A protein surface rich in asparagine, glutamine and glycine poses an awkward chemical problem. Its amides and exposed backbone already make hydrogen bonds with water, so a binder has to replace that water with well-placed partners while making use of whatever nonpolar surface it can reach. This site on a curlin-associated protein from Betaproteobacteria was such a surface, a patch of strands and loops with a few tyrosines and charged side chains among the amides.

The target sequence: MKKTVSFAAVVLALATVTAQAQTNCQYIGNQRVCNDAYGNSSTTQRIGNQNVTNYSNGGSATTQQIGNQNVTNYSNGESATSQLIGNQRVTNFSNGTSATTQQIGNQTVTNYSDGRTVTCQNIGNQRVCN

The starting binder, an antibody Fv: VH: QVQLKQSGPGLVQPGGSLSITCTVSGFSLTSYNVHWVRQSPGKGLEWLGVINSNGKTLYNTPFTSRLSINKDNSKSQVFFKMNSLQSNDTAIYYCARPDWFGHGTLDYWGQGTLVTVSA VL: DIQMTQSPVILSVSPGERVSFSCRASQSVYNNLHWYQQRTNGSPRLLIKYVSSLESGIPSRFSGSGSGTDFTLSINSVESEDIADYYCQQGYSPPTTFGAGTKLELK

Backbone model:
Amino acid sequence: MKKTVSFAAVVLALATVTAQAQTNCQYIGNQRVCNDAYGNSSTTQRIGNQNVTNYSNGGSATTQQIGNQNVTNYSNGESATSQLIGNQRVTNFSNGTSATTQQIGNQTVTNYSDGRTVTCQNIGNQRVCN
Amino acid sequence: QVQLKQSGPGLVQPGGSLSITCTVSGFSLTSYNVHWVRQSPGKGLEWLGVINSNGKTLYNTPFTSRLSINKDNSKSQVFFKMNSLQSNDTAIYYCARPDWFGHGTLDYWGQGTLVTVSA
Amino acid sequence: DIQMTQSPVILSVSPGERVSFSCRASQSVYNNLHWYQQRTNGSPRLLIKYVSSLESGIPSRFSGSGSGTDFTLSINSVESEDIADYYCQQGYSPPTTFGAGTKLELK
Repeated sequence: MKKTVSFAAVVLALATVTAQAQTNCQYIGNQRVCNDAYGNSSTTQRIGNQNVTNYSNGGSATTQQIGNQNVTNYSNGESATSQLIGNQRVTNFSNGTSATTQQIGNQTVTNYSDGRTVTCQNIGNQRVCN
Repeated sequence: QVQLKQSGPGLVQPGGSLSITCTVSGFSLTSYNVHWVRQSPGKGLEWLGVINSNGKTLYNTPFTSRLSINKDNSKSQVFFKMNSLQSNDTAIYYCARPDWFGHGTLDYWGQGTLVTVSA
Repeated sequence: DIQMTQSPVILSVSPGERVSFSCRASQSVYNNLHWYQQRTNGSPRLLIKYVSSLESGIPSRFSGSGSGTDFTLSINSVESEDIADYYCQQGYSPPTTFGAGTKLELK
């Protein structure tokens, strides 16, 4: 569970970035639940050696560690791999795009090759992404 | 290929109701949200609300008392209904679809439905 | 609500000229800022997402820049097919809001 929190954080960061607007995540029981202001939601839980995310659009994602990489497979057929490179986590997507995530102060900042930037931080018992 | 086709134009009396059907193809309403935006001379482009893939709705605050968005997933149809129209509700009404993840863009738009509220 | 202010209201140019469209948000929208083109009698068409990412099928003469509250759409060599209204949109905070638009016309 503890080691998969970093995998879940990567998957959940990717899941929360899929939201249209500001996203809040919190744990409810053994699940991490994220909601955005437009009503998009996801739930993530550990199942065996994988983290499994279910989205309100009926899709899903599974994430597991393979060697030094986190590998995520989405139900839409896409995939992502991420690994630490120096002080940044680099994620490569099957569609050829990429992202870098780094800690800056009390925030994580993810920059995507398509120009998106997502900033997340913990506020109380919630993780809020913008 | 993704398409959103809207029912034809409407003439509405003051105080009347507006109904627009958005029929979609090339994607499933169980996988994508559908937004509604109108365009008027007075306020330009104005977001009205969204129906999510799971059927939840969110309406822009000025419209919460008179707007209803529903859908029939099996018919690939989204139904927009607005009550108590006045002359400043004269506009072109659009349905639009974001990407699969629901990012902040409106990637595909219907052709628009001109609605005129007669004086 | 986050207000989006576009300037100027009208841009009049000759073919081949470079033009720039300005969009200012009333508060930071980070880079959750998008640009749309609307030709006469047409629906809005997504041009650029997240400040600078061109949508598929959009000519490379279009580009975008900016961050936070100040954003720019540019066309480096205007063609006659570019005559349209241009709108910016913030997707950061509901309700999503649009600027009032800038009309591009030929001299």

All structures and effects on binding described here were computed, and none has been tested experimentally. Residues are numbered sequentially along each chain, not by an antibody convention. Each mutant was built on the current lead, meaning the best design up to that point, and compared with it.

Light-chain N31S+G91S rendered the binder far more potent in predicted binding. Light-chain Asn31 had hydrogen-bonded to target Thr117 and the Gly115 backbone, whereas the shorter serine bonded to the Thr117 backbone. Light-chain Gly91 had only grazed target Gln20 and Ala21, but Ser91 made a backbone hydrogen bond to target Tyr38, perhaps because serine restricts a loop more than glycine does. Elsewhere, heavy-chain Phe101 gained contact with target Tyr55. Neither change could be credited alone, and both were carried forward.

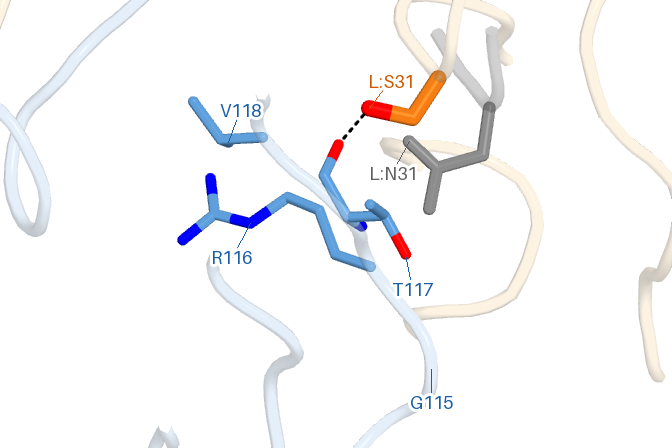
Light-chain N31S beside target Gly115 through Val118, with the old side chain in gray, the new one in orange and target residues in blue. Each close-up shows one of several predicted models, with close polar atoms joined by dashes; a bond that most other predictions lack is treated as absent in the text.

Once light-chain Y30G+S31N was introduced, the binder was predicted to hold the target more loosely. Light-chain Tyr30 had rested against target Asn130, and glycine left no side chain to do so. Light-chain Asn31 recovered its original hydrogen bonds, while light-chain Tyr92 stopped packing against target Gln22. The restored bonds evidently did not compensate, and the current lead stayed.

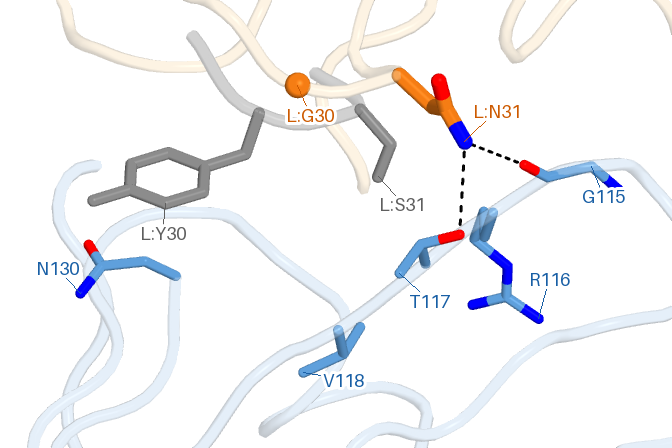
Light-chain Y30G+S31N with target Gly115 through Val118 and Asn130.

Against the current lead, heavy-chain S31T+W100T bound far more weakly in the model. Heavy-chain Ser31 had scarcely reached target Asn57, but heavy-chain Trp100 had spread across target Tyr55, Asn57, Gly59 and Asn76. A broad indole suits a flat patch of amides and glycine, which threonine is too small to cover. That loss was the likelier cause, though the mutant could not be placed reliably on the target.

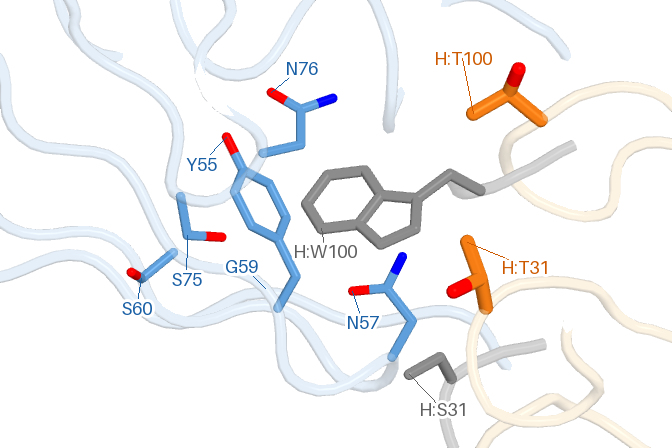
Heavy-chain S31T+W100T near target Tyr55, Asn57, Gly59 and Asn76.

Heavy-chain N52W + light-chain Y92H brought a large loss in predicted affinity. Heavy-chain Asn52 had hydrogen-bonded to the backbone of target Tyr38 and Gly39, and light-chain Tyr92 had both bonded to and leaned on target Gln22 and Asn130. No trustworthy bound structure emerged. Tryptophan may have been too bulky so close to the target backbone, but the histidine's share remained unknown.

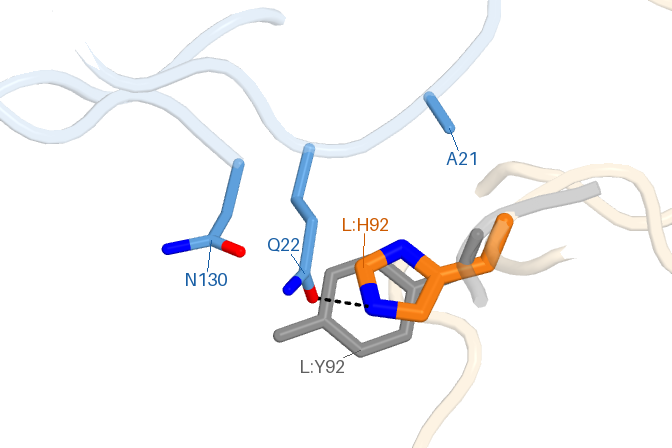
Light-chain Y92H beside target Ala21, Gln22 and Asn130.

Light-chain Y50L+P94T made the binder less potent in modeled binding. Light-chain Leu50 kept the tyrosine's contact with target Arg116 and added Thr18 and Gln20. Light-chain Pro94 had covered target Ala37 and Tyr38, while threonine met only Tyr38, and heavy-chain Asn52 lost its bond to target Gly39. Proline's rigid ring may have helped shape this region, although the paired changes left that open.

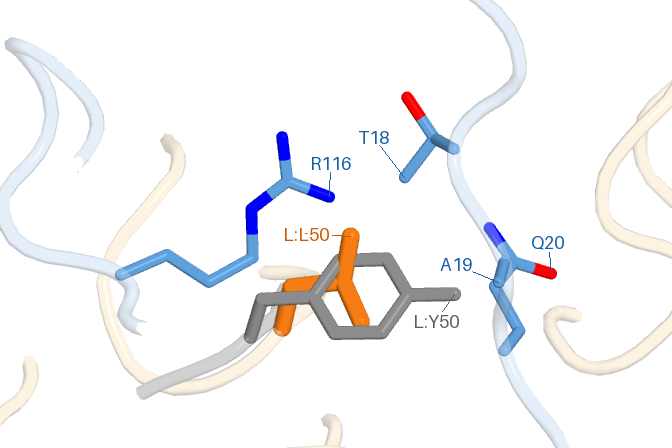
Light-chain Y50L with target Thr18, Ala19, Gln20 and Arg116.

With heavy-chain H35E+W100T in place, the binder was expected to bind far more loosely. Heavy-chain His35 had lain against target Tyr38, where a negatively charged glutamate would probably be a poor neighbor, and the indole over target Asn57 and Gly59 was gone again. The modeled complex was too uncertain to read. Both mutants containing W100T had now fared badly, which implicated that change without isolating it.

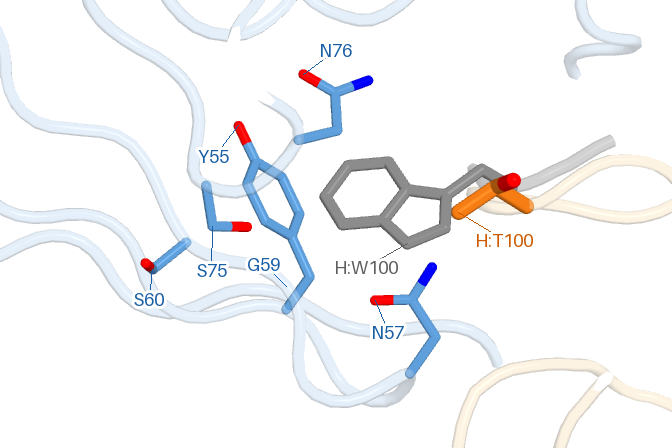
Heavy-chain W100T facing target Tyr55, Asn57, Gly59 and Asn76.

Compared with the current lead, light-chain S52F+Y92L was predicted to bind more tightly. Light-chain Ser52 had made a hydrogen bond to the target Asp114 backbone; phenylalanine instead lay along Asp114, Gly115 and Arg116, where glycine's lack of a side chain plausibly let a ring come close. Light-chain Leu92 gave up the tyrosine's hydrogen bonds but still packed against target Gln22 and paired with it backbone to backbone. Both changes joined the current lead.

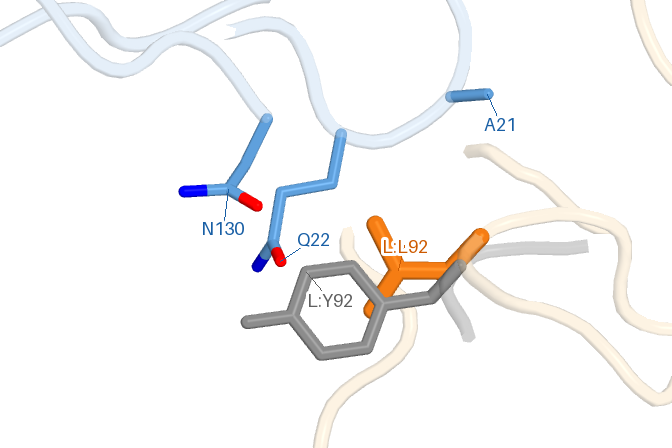
Light-chain Y92L beside target Ala21, Gln22 and Asn130.

Heavy-chain D99S + light-chain S31N produced a steep drop in predicted affinity. Light-chain Ser31 had touched target Arg116 and bonded to the Thr117 backbone, but asparagine bonded to the Gly115 backbone instead. Light-chain Phe52 also lost contact with target Asp114 and Arg116, suggesting that the longer residue disturbed its neighbor. Heavy-chain position 99 hardly met target Gln20 in either form, so any contribution from it was probably indirect.

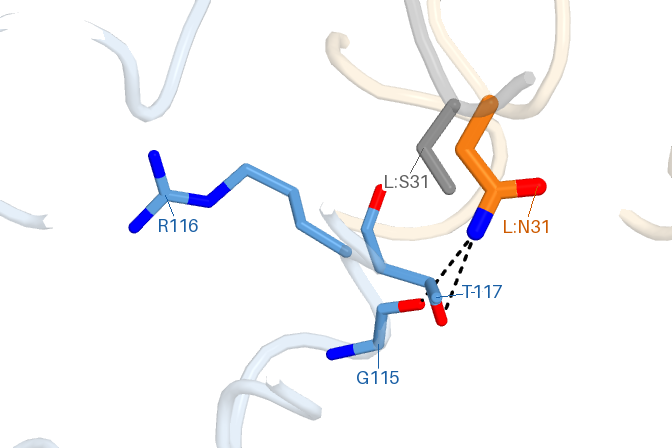
Light-chain S31N next to target Gly115, Arg116 and Thr117.

Heavy-chain H103Y + light-chain Y30G left the binder less potent in computed binding. Heavy-chain His103 had hydrogen-bonded to target Gln20, including its backbone. Tyrosine packed more widely, against target Ala19, Gln20, Asp36 and Asn40, but made none of those bonds. Light-chain Gly30 again abandoned target Asn130. Either loss could have accounted for the result.

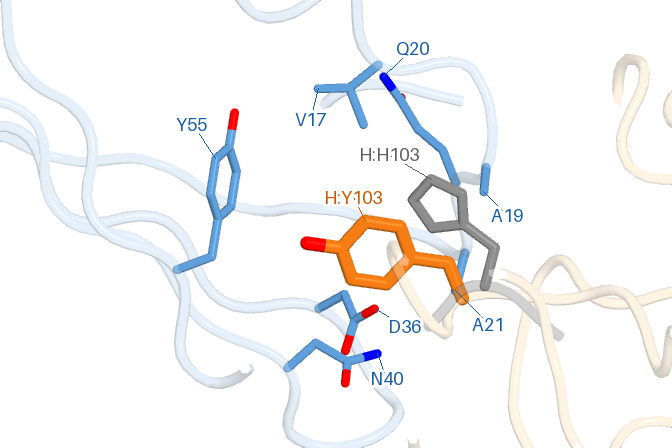
Heavy-chain H103Y among target Ala19, Gln20, Asp36 and Asn40.

Once heavy-chain S31R + light-chain Y50F was introduced, the binder was predicted to bind much as before. Heavy-chain Arg31 reached target Gly58 and bonded to its backbone, where serine had only brushed Asn57. Light-chain Phe50 kept the packing against target Gln20 and Arg116 but, lacking a hydroxyl, lost the hydrogen bond to Gln20. The effects may have been small or may have canceled, and neither change was kept.

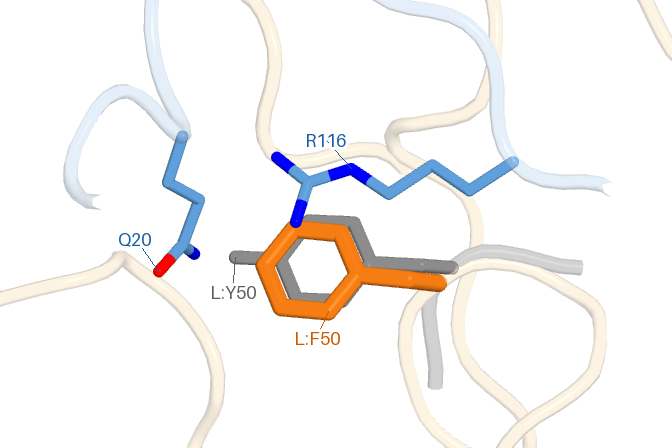
Light-chain Y50F with target Gln20 and Arg116.

The heavy-chain V50I + light-chain S31T mutant and the current lead bound about equally in the model. Heavy-chain position 50 stayed at the fringe of target Tyr38 despite the extra carbon. Light-chain Thr31 lost serine's contact with target Arg116 but preserved the bond to the Thr117 backbone, so another small hydroxyl residue seemed acceptable there. The current lead was unchanged.

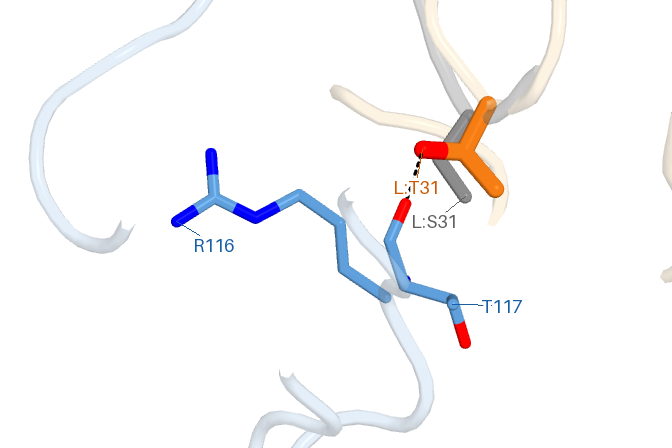
Light-chain S31T beside target Arg116 and Thr117.

Light-chain S31Q led to a loss in predicted affinity. Glutamine retained serine's packing against target Arg116 and its bond to the Thr117 backbone, and even added packing against Thr117, so the contacts did not explain the decline. One possibility was the cost of fitting and immobilizing a long, flexible amide where a short side chain sufficed, which would also fit the results with asparagine and threonine.

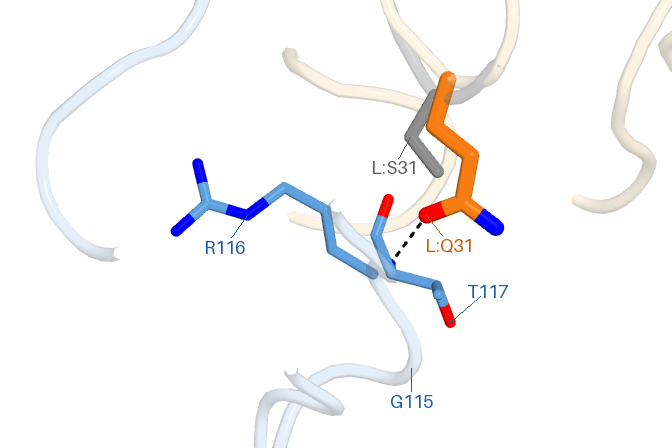
Light-chain S31Q near target Gly115, Arg116 and Thr117.

Light-chain N32I+Y50H rendered the binder less potent in predicted binding. Light-chain Asn32 had hydrogen-bonded to the target Ala21 backbone, whereas isoleucine only packed against Gln20, Ala21 and Asn130. Light-chain His50 bonded to target Arg116 in place of Gln20, and heavy-chain His103 lost its bond to the target Gln20 backbone. Covering polar backbone while removing its partners may have been the penalty.

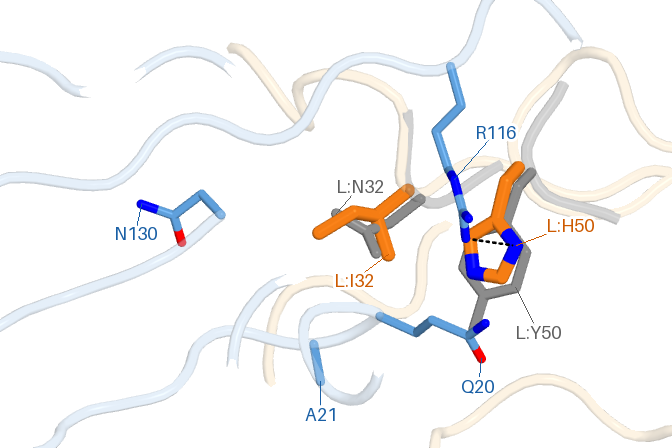
Light-chain N32I+Y50H with target Gln20, Ala21, Arg116 and Asn130.

With light-chain S93T installed, the binder was expected to hold the target about as firmly as before. Light-chain Ser93 had made only glancing contact with target Tyr38, and threonine, with its extra methyl group, settled against target Gln22. That small addition brought no clear benefit, so serine stayed.

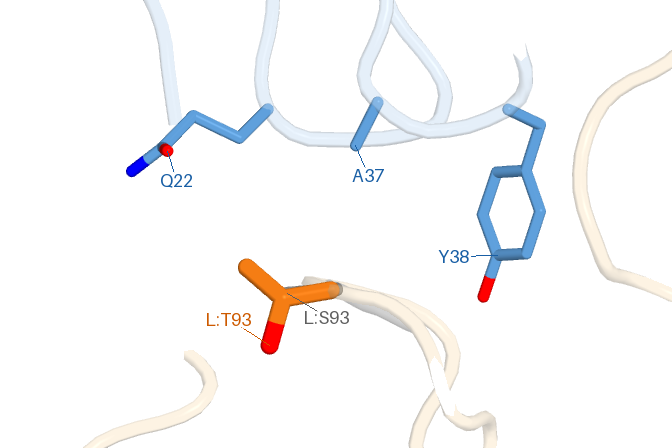
Light-chain S93T near target Gln22, Ala37 and Tyr38.

Set against the current lead, light-chain Y50T bound more tightly in the model. Light-chain Tyr50 had bonded to target Gln20 and packed against Gln20 and Arg116; threonine kept only the Arg116 contact. Elsewhere, heavy-chain Trp47 and Leu58 took over from His35 in packing against target Tyr38, and heavy-chain His103 replaced Gly102 in bonding to target Asn40. Heavy-chain Trp100 let go of target Tyr55. A compact residue may have allowed the whole interface to seat differently, in a way that the larger leucine, phenylalanine and histidine, each tried only alongside another change, did not. Y50T was carried forward.

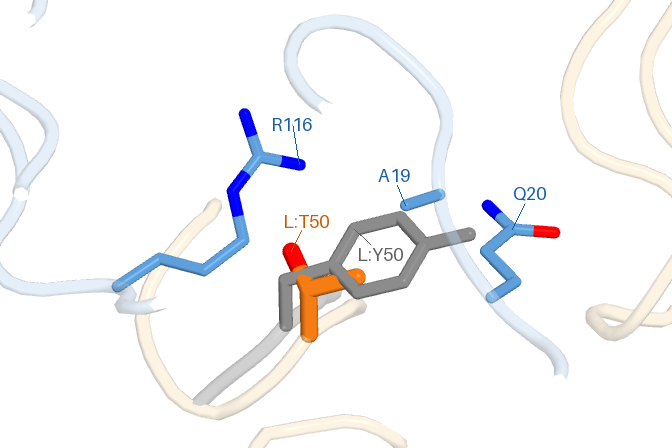
Light-chain Y50T beside target Ala19, Gln20 and Arg116.

Heavy-chain F101Y left predicted affinity about level. Heavy-chain Phe101 had nestled against target Thr18, Tyr55 and Tyr74, while tyrosine met Val17, Thr18 and Asn76, and heavy-chain His103 lost its bond to target Asn40. One set of ring contacts apparently substituted for another, and phenylalanine was retained.

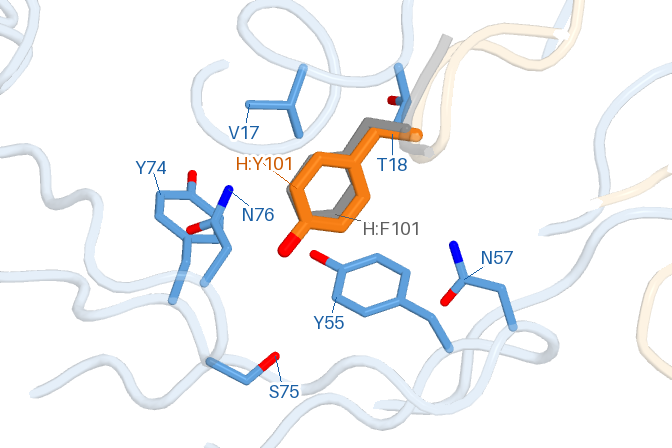
Heavy-chain F101Y among target Val17, Thr18, Tyr55, Tyr74 and Asn76.

The best design overall carried light-chain N31S+Y50T+S52F+G91S+Y92L with the heavy chain untouched. Its interface was modeled with confidence, and it was predicted to bind far better than the starting antibody.

The final sequence: VH: QVQLKQSGPGLVQPGGSLSITCTVSGFSLTSYNVHWVRQSPGKGLEWLGVINSNGKTLYNTPFTSRLSINKDNSKSQVFFKMNSLQSNDTAIYYCARPDWFGHGTLDYWGQGTLVTVSA VL: DIQMTQSPVILSVSPGERVSFSCRASQSVYSNLHWYQQRTNGSPRLLIKTVFSLESGIPSRFSGSGSGTDFTLSINSVESEDIADYYCQQSLSPPTTFGAGTKLELK

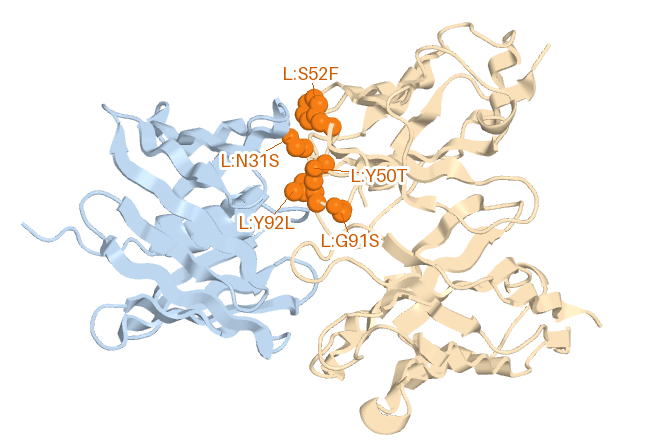
The final complex, with the target in pale blue, the binder in pale orange and side chains that differ from the start as orange spheres.

Taken together, the predictions favored a binder that laid rings over this target's flat, glycine-containing patches and met its exposed backbone with short polar residues. The rings were heavy-chain Trp100 over target Asn57, Gly59 and Asn76, and light-chain Phe52 along target Asp114 to Arg116. They were supported by phenylalanine or tyrosine at heavy-chain 101 and by light-chain Tyr30 against target Asn130. The backbone partners were serine or threonine at light-chain 31 for target Thr117, light-chain Asn32 for target Ala21, and heavy-chain Asn52 for target Tyr38.

Target Tyr38 and Gln20 drew on both chains in the favored design. Heavy-chain Trp47 and Leu58 and light-chain Ser91 and Pro94 gathered around the tyrosine, heavy-chain residues 103 to 105 hydrogen-bonded to the glutamine, and light-chain Leu92 held nearby target Gln22. The clearest preferences, each from a single change, were threonine over tyrosine at light-chain 50 and serine over glutamine at light-chain 31.

The predictions argued against amide side chains at light-chain 31 and, on the less direct evidence of paired changes, against stripping the rings from heavy-chain 100 or light-chain 30, or replacing the hydrogen-bonding residues at heavy-chain 52 and 103 or light-chain 32 with bulkier, greasier ones. Extra contact alone was a poor guide, since several side chains touched more of the target in mutants that were predicted to bind no better.